User: The target is the molybdopterin synthase sulfur carrier subunit from Planctomycetota.

Target sequence: MNIRVIISGRHYDQLGHVPGELSLEEGASVDEALGVIQAALPEGNRLPPSCLVAVSGQHLGTLASHQERTLTEGDELVVIAPVAGG

Starting minibinder: SEEEKLEELLSALELFVEDVKKNPDEYSREEKEKTLEQFRRLLLRAARKVGEMEEVERILERARREIL

Backbone model:
Amino acid sequence: MNIRVIISGRHYDQLGHVPGELSLEEGASVDEALGVIQAALPEGNRLPPSCLVAVSGQHLGTLASHQERTLTEGDELVVIAPVAGG
Amino acid sequence: SEEEKLEELLSALELFVEDVKKNPDEYSREEKEKTLEQFRRLLLRAARKVGEMEEVERILERARREIL
């Protein structure tokens, strides 16, 4: 199944070798998709644990602590990277 | 709680707005619009659950004026 991925926040394209779509096994979870996204980041880059995580408009929590959910074809996984001042 | 979820989203929006204002060269217009749209979708859904739609809409409009 395919889902869309949106990473928003400061310099999101500099974080991203993450494609805008992921191909996952049927029944994949949000955690599985996040794992793929984290693995695609350049070495030395990590999404902060305080990133907001949402699926198809439903806010699930943060990267560090969110409600788990099964993904379906056409879902949209959104990660909003918070910024520290500076 | 639903109130806590709304507060988390509002705090994140405030931090984003402040970072854009302090670092305008770090954001394209497209990045600002995209991020605000994601915040808008999440905030309005959360605000509906707790009955704060008007206040959240005002907050979103103010944020947009300040960074766009």
């Amino acid at each position: 199944m395919n889902i869309r991925v949106i990473i928003s926040g400061r310099h999101y394209d500099q974080l991203g070798h993450v494609p805008g779509e992921l191909s996952l096994e049927e029944g994949a979870s949000v955690d599985e998709a996040l794992g793929v996204i984290q693995a695609a980041l350049p070495e030395g880059n990590r999404l902060p644990p305080s990133c907001l995580v949402a699926v198809s408009g439903q806010h699930l929590g943060t990267l560090a602590s969110h409600q788990e959910r099964t993904l379906t074809e056409g879902d949209e996984l959104v990660v909003i990277a918070p910024v520290a001042g500076g | 709680s639903e109130e806590e979820k709304l507060e988390e989203l509002l705090s994140a929006l405030e931090l984003f707005v402040e970072d854009v204002k302090k670092n305008p060269d770090e954001y394209s217009r497209e990045e600002k619009e995209k991020t605000l749209e994601q915040f808008r979708r999440l905030l309005l859904r959360a605000a509906r659950k707790v009955g704060e739609m008007e206040e959240v809409e005002r907050i979103l409009e103010r944020a947009r004026r300040e960074i766009l």

Expert: All structures and effects on binding here are computed from a model of the interface, not measured.

User: Binder L9 rests against target H59, and binder R45 against target G57. Is predicted binding diminished in the L9F/R45E variant?

Expert: Yes, diminished. The binder can't be placed reliably, so no contacts explain the loss. The starting design stays.

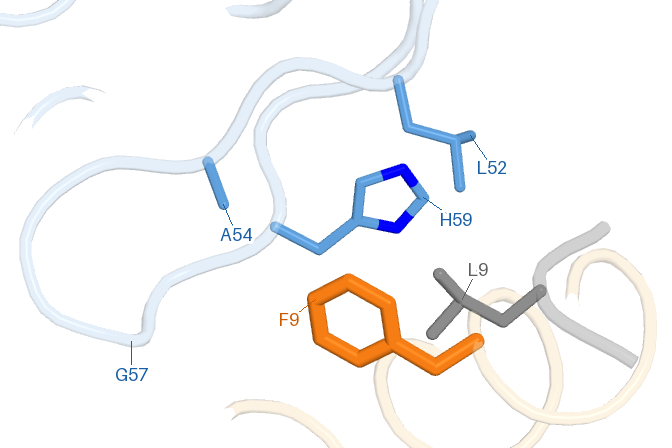
L9F near target L52, A54, G57 and H59, with the old side chain gray, the new orange and target residues blue. In every panel, a dashed line is a polar contact in that particular model; the description keeps to bonds found in a majority of the models.

User: Binder N23 only grazes target R10. Is N23E predicted to bind better, worse or the same as the starting design?

Expert: Better. E23 forms a salt bridge with target R10, probably anchoring the binder's loop through opposite charges. Binder E26 and E31 also gain hydrogen bonds to target H11. N23E is kept.

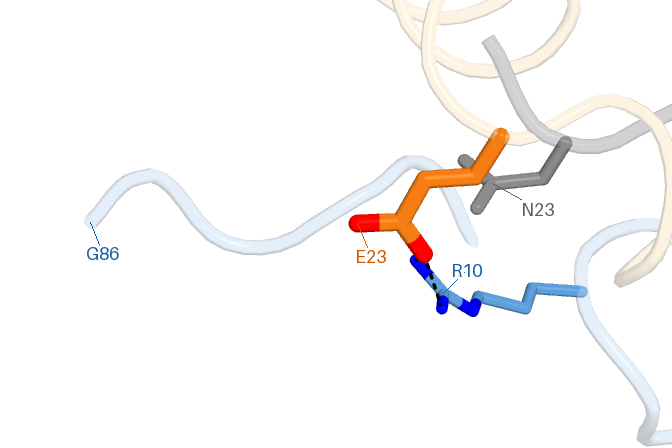
N23E with target R10 and G86.

User: Binder E26 now packs and pairs charges with target R10, and hydrogen-bonds to target H11. Is E26N likely to hurt the interaction?

Expert: Yes, it likely hurts. N26 still touches target R10, but loses the salt bridge and hydrogen bonds, which plausibly explains the drop. E26 stays.

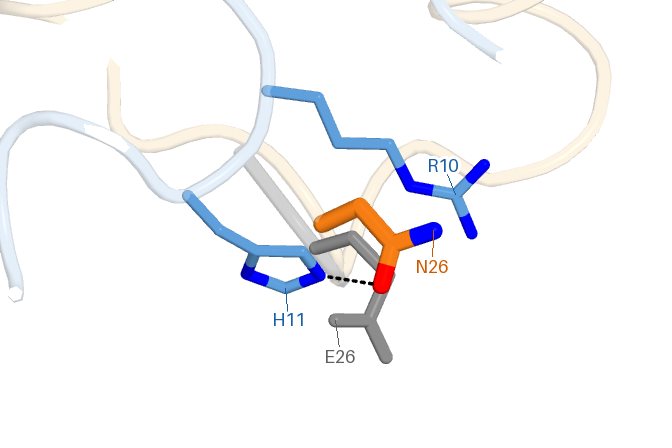
E26N with target R10 and H11.

User: Binder R41 forms a salt bridge with target E76, while binder A46 has no lasting contact. What is your verdict on R41T/A46Q?

Expert: Favourable; predicted binding goes up, and both are kept. T41 loses the bridge and Q46 merely brushes target H59. Binder E8 gains contact with target G61, while binder Q38 leaves target I6. These changes don't clearly explain the gain.

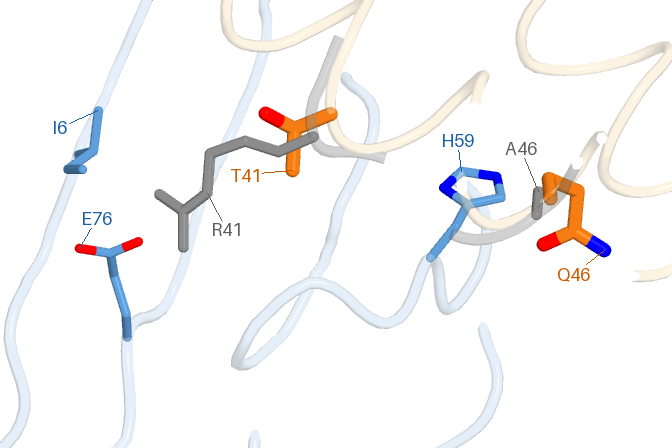
R41T/A46Q with target I6, H59 and E76.

User: Binder L15 lightly touches target P82 and V83. Which way does L15T shift affinity?

Expert: Neither way; affinity is likely about unchanged. T15 sits more closely against both, apparently without net benefit, so L15 stays.

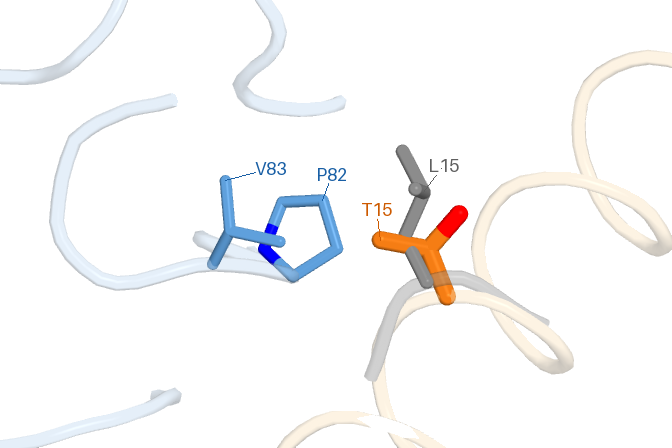
L15T with target P82 and V83.

User: Binder L15 skims that same patch, and binder E23 pairs with target R10. Is binding gained or reduced with L15I/E23A?

Expert: Reduced, in the prediction, so neither is kept. I15 only grazes target V83 and G85. A23 cannot form a salt bridge with target R10, and binder E26 loses its own. The missing charge pairs are a likely cause, though I15 may contribute.

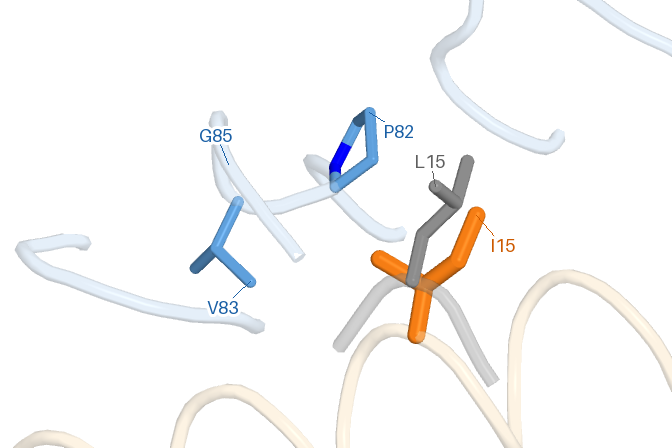
L15I with target P82, V83 and G85.

User: Binder F16 lies against target P82. Binder R45 touches target G57 and hydrogen-bonds to the target's S56 backbone. Is binding diminished in F16W/R45N?

Expert: No, it is predicted to be enhanced, and both carry forward. W16 still meets target P82, and N45 hydrogen-bonds to the target's G57 backbone. Binder E31 gains a hydrogen bond to target Q14, though binder E26 leaves target R10. A broader ring may suit the proline, and a short amide the exposed backbone, but their effects can't be separated.

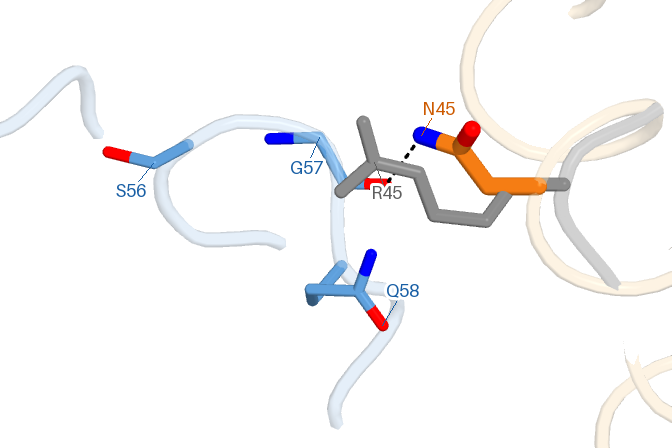
R45N with target S56, G57 and Q58.

User: Binder Y27 leans on target R10 and H11, and binder N45 bonds to target G57. Is Y27N/N45F better, worse or the same as the best design so far?

Expert: Much worse for predicted binding, so both are dropped. N27 scarcely reaches target R10, and F45 trades the backbone hydrogen bond for contact with target Q58. Binder K34 also loses a salt bridge to target D13. Two separate patches probably weaken at once.

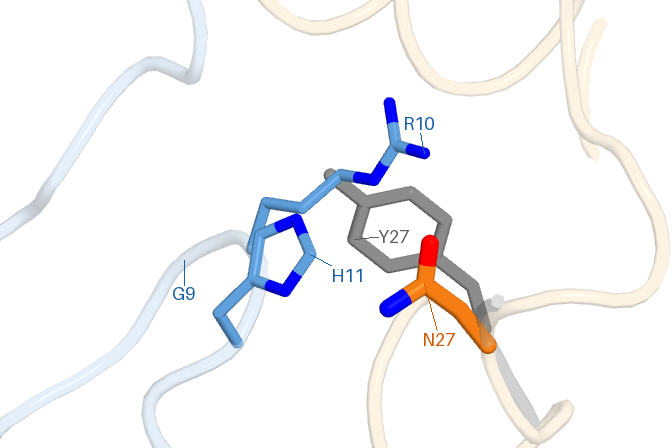
Y27N with target G9, R10 and H11.

User: Binder K5 touches target H59 and hydrogen-bonds to target Q67, while binder W16 covers target P82. Is K5L/W16F likely to hurt?

Expert: Yes, it likely hurts badly, and neither is kept. L5 retains only target H59, while F16 and binder A12 both lose their packing against target P82. Uncovering the proline may be costly, though this pair alone can't assign blame.

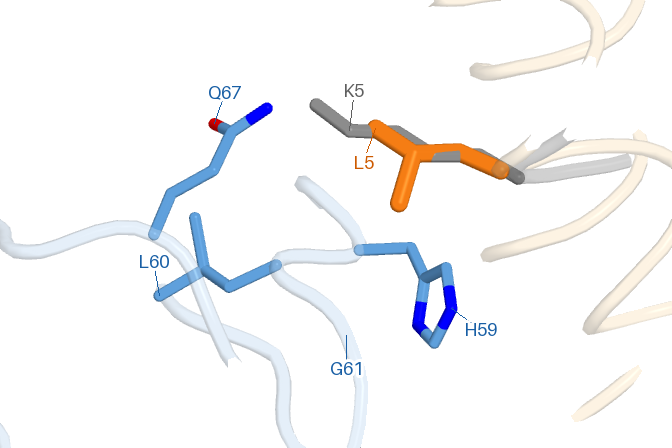
K5L with target H59, L60, G61 and Q67.

User: Binder D19 forms a salt bridge with target R10, and binder K49 hydrogen-bonds to target Q58. How would you judge D19I/K49D?

Expert: Very unfavourable; modelled binding falls sharply. I19 settles against target V83 and D49 has no stable partner. Losing both polar links probably outweighs a restored bridge from binder E26 to target R10. Neither is kept.

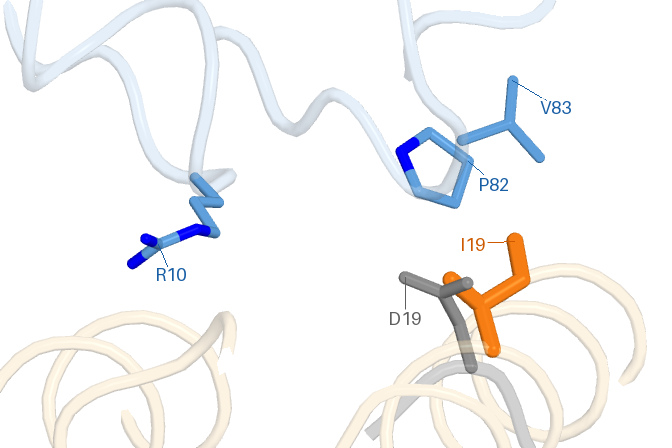
D19I with target R10, P82 and V83.

User: Binder Y27 sits against target R10 and H11. In which direction does Y27W move affinity?

Expert: Downward; affinity likely drops. W27 contacts target G9 and R10 instead, and binder E26 and E31 lose hydrogen bonds to target H11 and Q14. The bulkier ring may displace the loop, and Y27 stays.

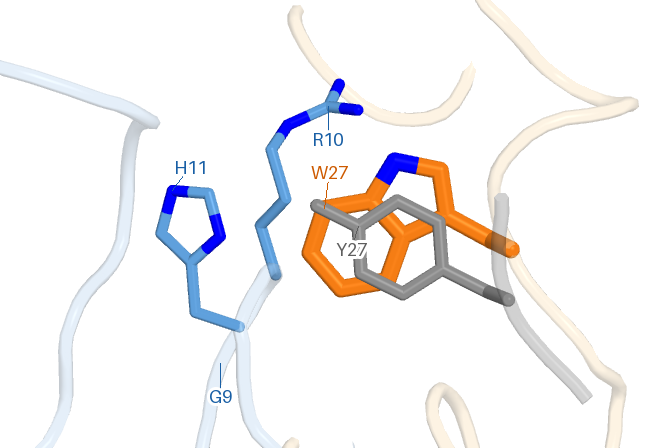
Y27W with target G9, R10 and H11.

User: Binder A12 contacts target L52 and P82, and binder Q38 lies across target I6, V78 and I80. Does A12G/Q38L gain or lose binding?

Expert: It gains predicted binding, and both are kept. G12 only skims alanine's partners, while L38 rests on target I6 and V78. Leucine plausibly suits this hydrophobic strand surface better than a polar amide, and glycine may allow a closer approach, but neither is tested alone. The gain comes despite lost polar links to target H11, D13 and Q14.

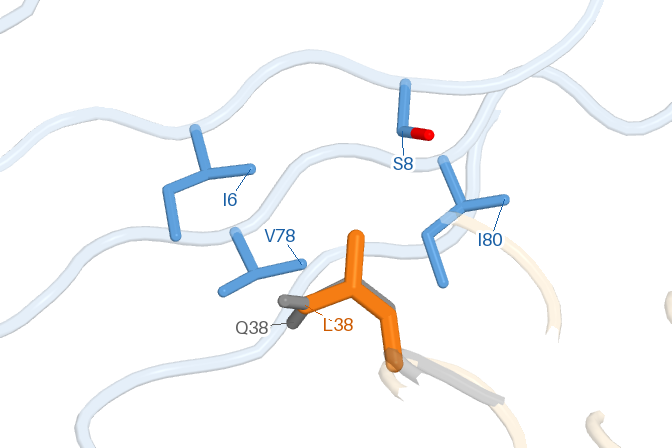
Q38L with target I6, S8, V78 and I80.

User: Binder K5 still meets target H59 and Q67, while binder K21 has no regular contact. Is binding diminished in K5L/K21R?

Expert: No, it is predicted to stay about level. L5 keeps target H59 but loses the Q67 hydrogen bond, which seems dispensable, and R21 finds no partner. Neither is adopted.

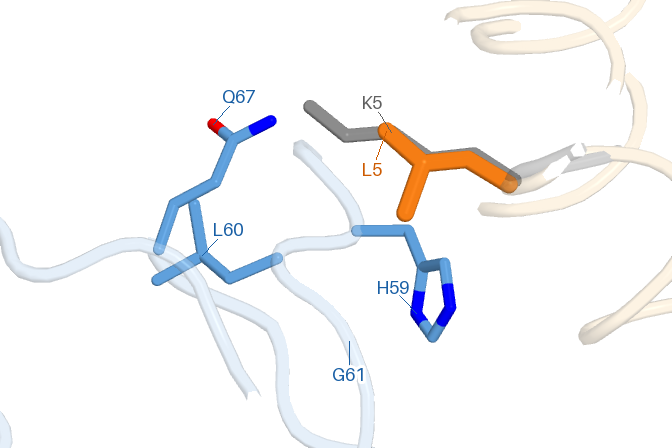
K5L with target H59, L60, G61 and Q67.

User: Binder E31 touches target Y12, and binder F39 sits on target L52 and I80. How does E31Y/F39M compare with the best design so far?

Expert: Its expected binding is worse, so neither is kept. Y31 adds contact with target G9, but M39 holds only target I80, and binder T35 loses its hydrogen bond to the target's G9 backbone. Phenylalanine may span the hydrophobic patch better, or tyrosine may crowd the target's loop.

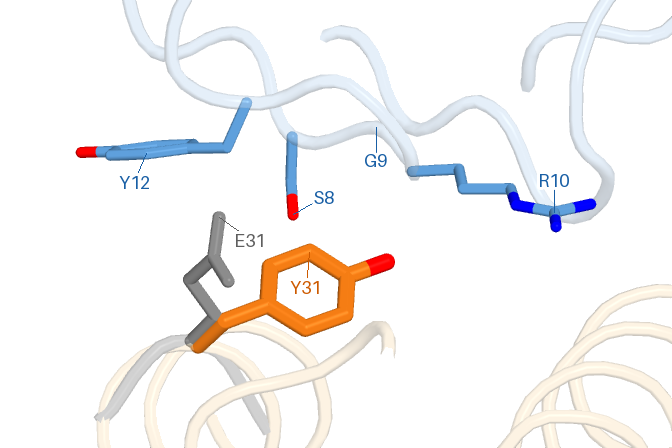
E31Y with target S8, G9, R10 and Y12.

User: Binder K22 and R64 make no consistent contact with the target. Would K22R/R64L hurt the interaction?

Expert: No, it probably stays the same. Neither new side chain engages the target, which fits the flat result despite contact shifts elsewhere. Neither carries forward.

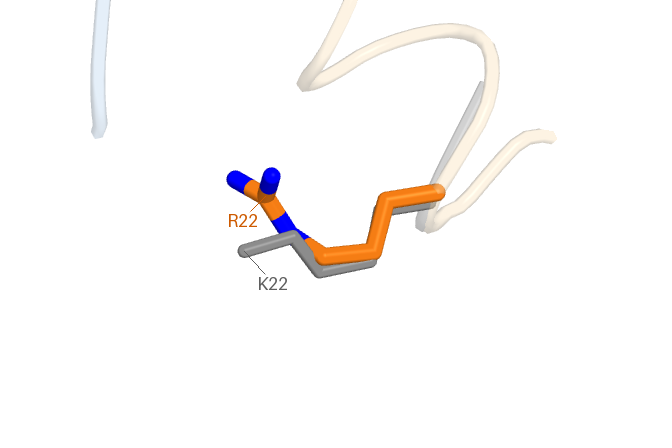
K22R, with no target residue close enough to draw.

User: Binder K5 lies against target H59 and bonds to target Q67. What verdict does K5L get alone?

Expert: Neutral; computed binding is flat, so K5 stays. Leucine preserves the contact with target H59, which seems sufficient. This points to W16F as the main cost in K5L/W16F, although that pair was tried on an earlier design.

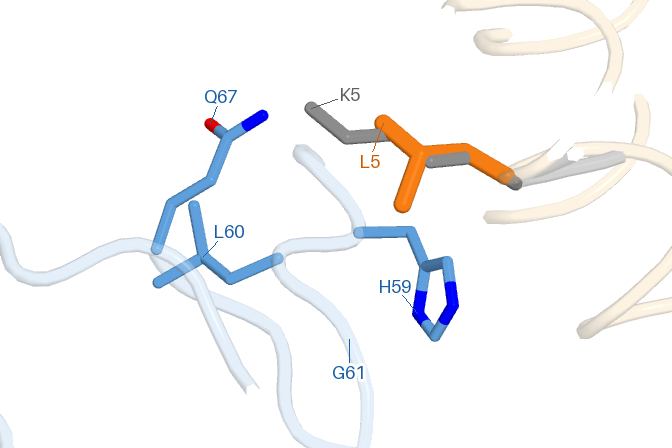
K5L with target H59, L60, G61 and Q67.

User: Binder E8 hydrogen-bonds to target H59 and touches target G61 and T62. Binder N45 bonds to the target's G57 backbone. Which way does E8N/N45H shift affinity?

Expert: Downward; affinity likely drops steeply, and neither is kept. N8 loses its hold on the target, and H45 only brushes target G57. Asparagine is probably too short at position 8, and histidine may be poorly shaped for the backbone bond.

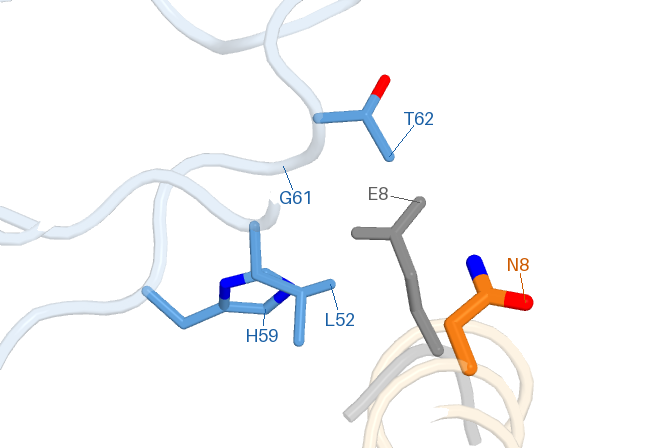
E8N with target L52, H59, G61 and T62.

User: Binder E8 holds target H59, G61 and T62, and binder E23 pairs with target R10. Is binding gained or reduced with E8R/E23K?

Expert: Greatly reduced, by prediction. R8 only grazes target L52 and H59, while K23 puts a positive charge beside target R10. A lost hydrogen bond and repulsion in place of attraction probably both contribute. Neither is kept.

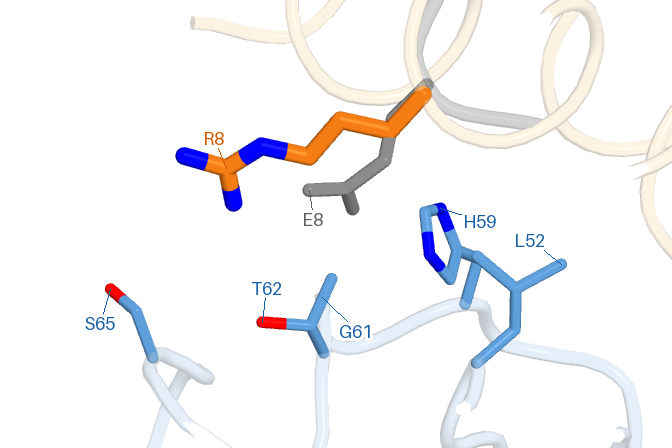
E8R with target L52, H59, G61, T62 and S65.

User: Binder K5 contacts target H59 and Q67, while binder E37 has no lasting partner there. Is K5L/E37R likely to do harm?

Expert: No, the predicted interaction is about the same. L5 again retains target H59, and R37 stays unengaged. Other binder residues regain target H11 and Q14 while binder E31 leaves target Y12, with no evident net benefit. Neither is adopted.

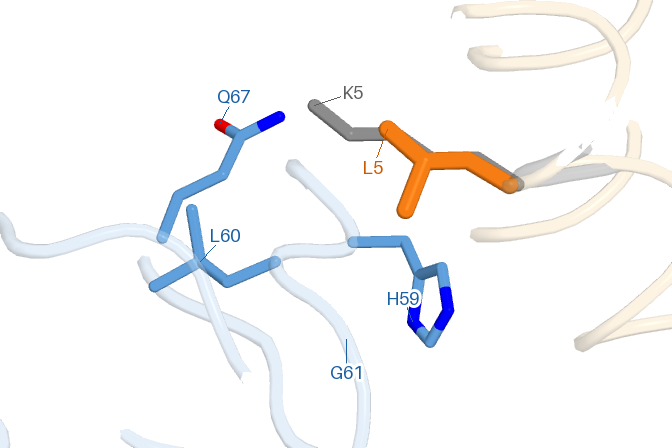
K5L with target H59, L60, G61 and Q67.

User: Which design is best overall?

Expert: The one carrying A12G/F16W/N23E/Q38L/R41T/R45N/A46Q. It is predicted to bind far better than the start, with a confidently modelled interface.

Final sequence: SEEEKLEELLSGLELWVEDVKKEPDEYSREEKEKTLELFRTLLLNQARKVGEMEEVERILERARREIL

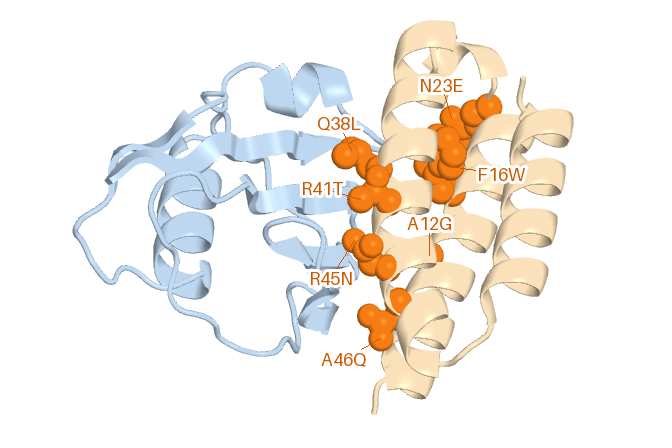
The final complex, with the target pale blue, the binder pale orange and side chains that differ from the start as orange spheres.

User: What does this target want from a binder?

Expert: The predictions favor acidic side chains around target R10, supplied by binder D19 and E23, with Y27 alongside. E23 has the clearest support, since it helps as a single replacement.

They also favor hydrophobic cover for the target's strands: binder L38 on target I6 and V78, F39 on target L52 and I80, and L42 on target A54. Binder W16 adds a large ring against target P82.

Hydrogen bonds surround this core, from binder E8 to target H59, T35 to target S8 and G9, N45 to the target's G57 backbone, and K49 to target Q58. Evidence for these bonds and the core comes from paired replacements or contacts alone, so individual contributions are less certain.

Binder positions 5, 21, 22, 37 and 64 tolerate the replacements tried, and position 15 accepts threonine. The predictions disfavor E26N and Y27W, along with variants that remove or reverse negative charge near target R10, shorten or reverse the charge of binder E8, shrink W16, replace F39 with methionine, or put a ring at position 45.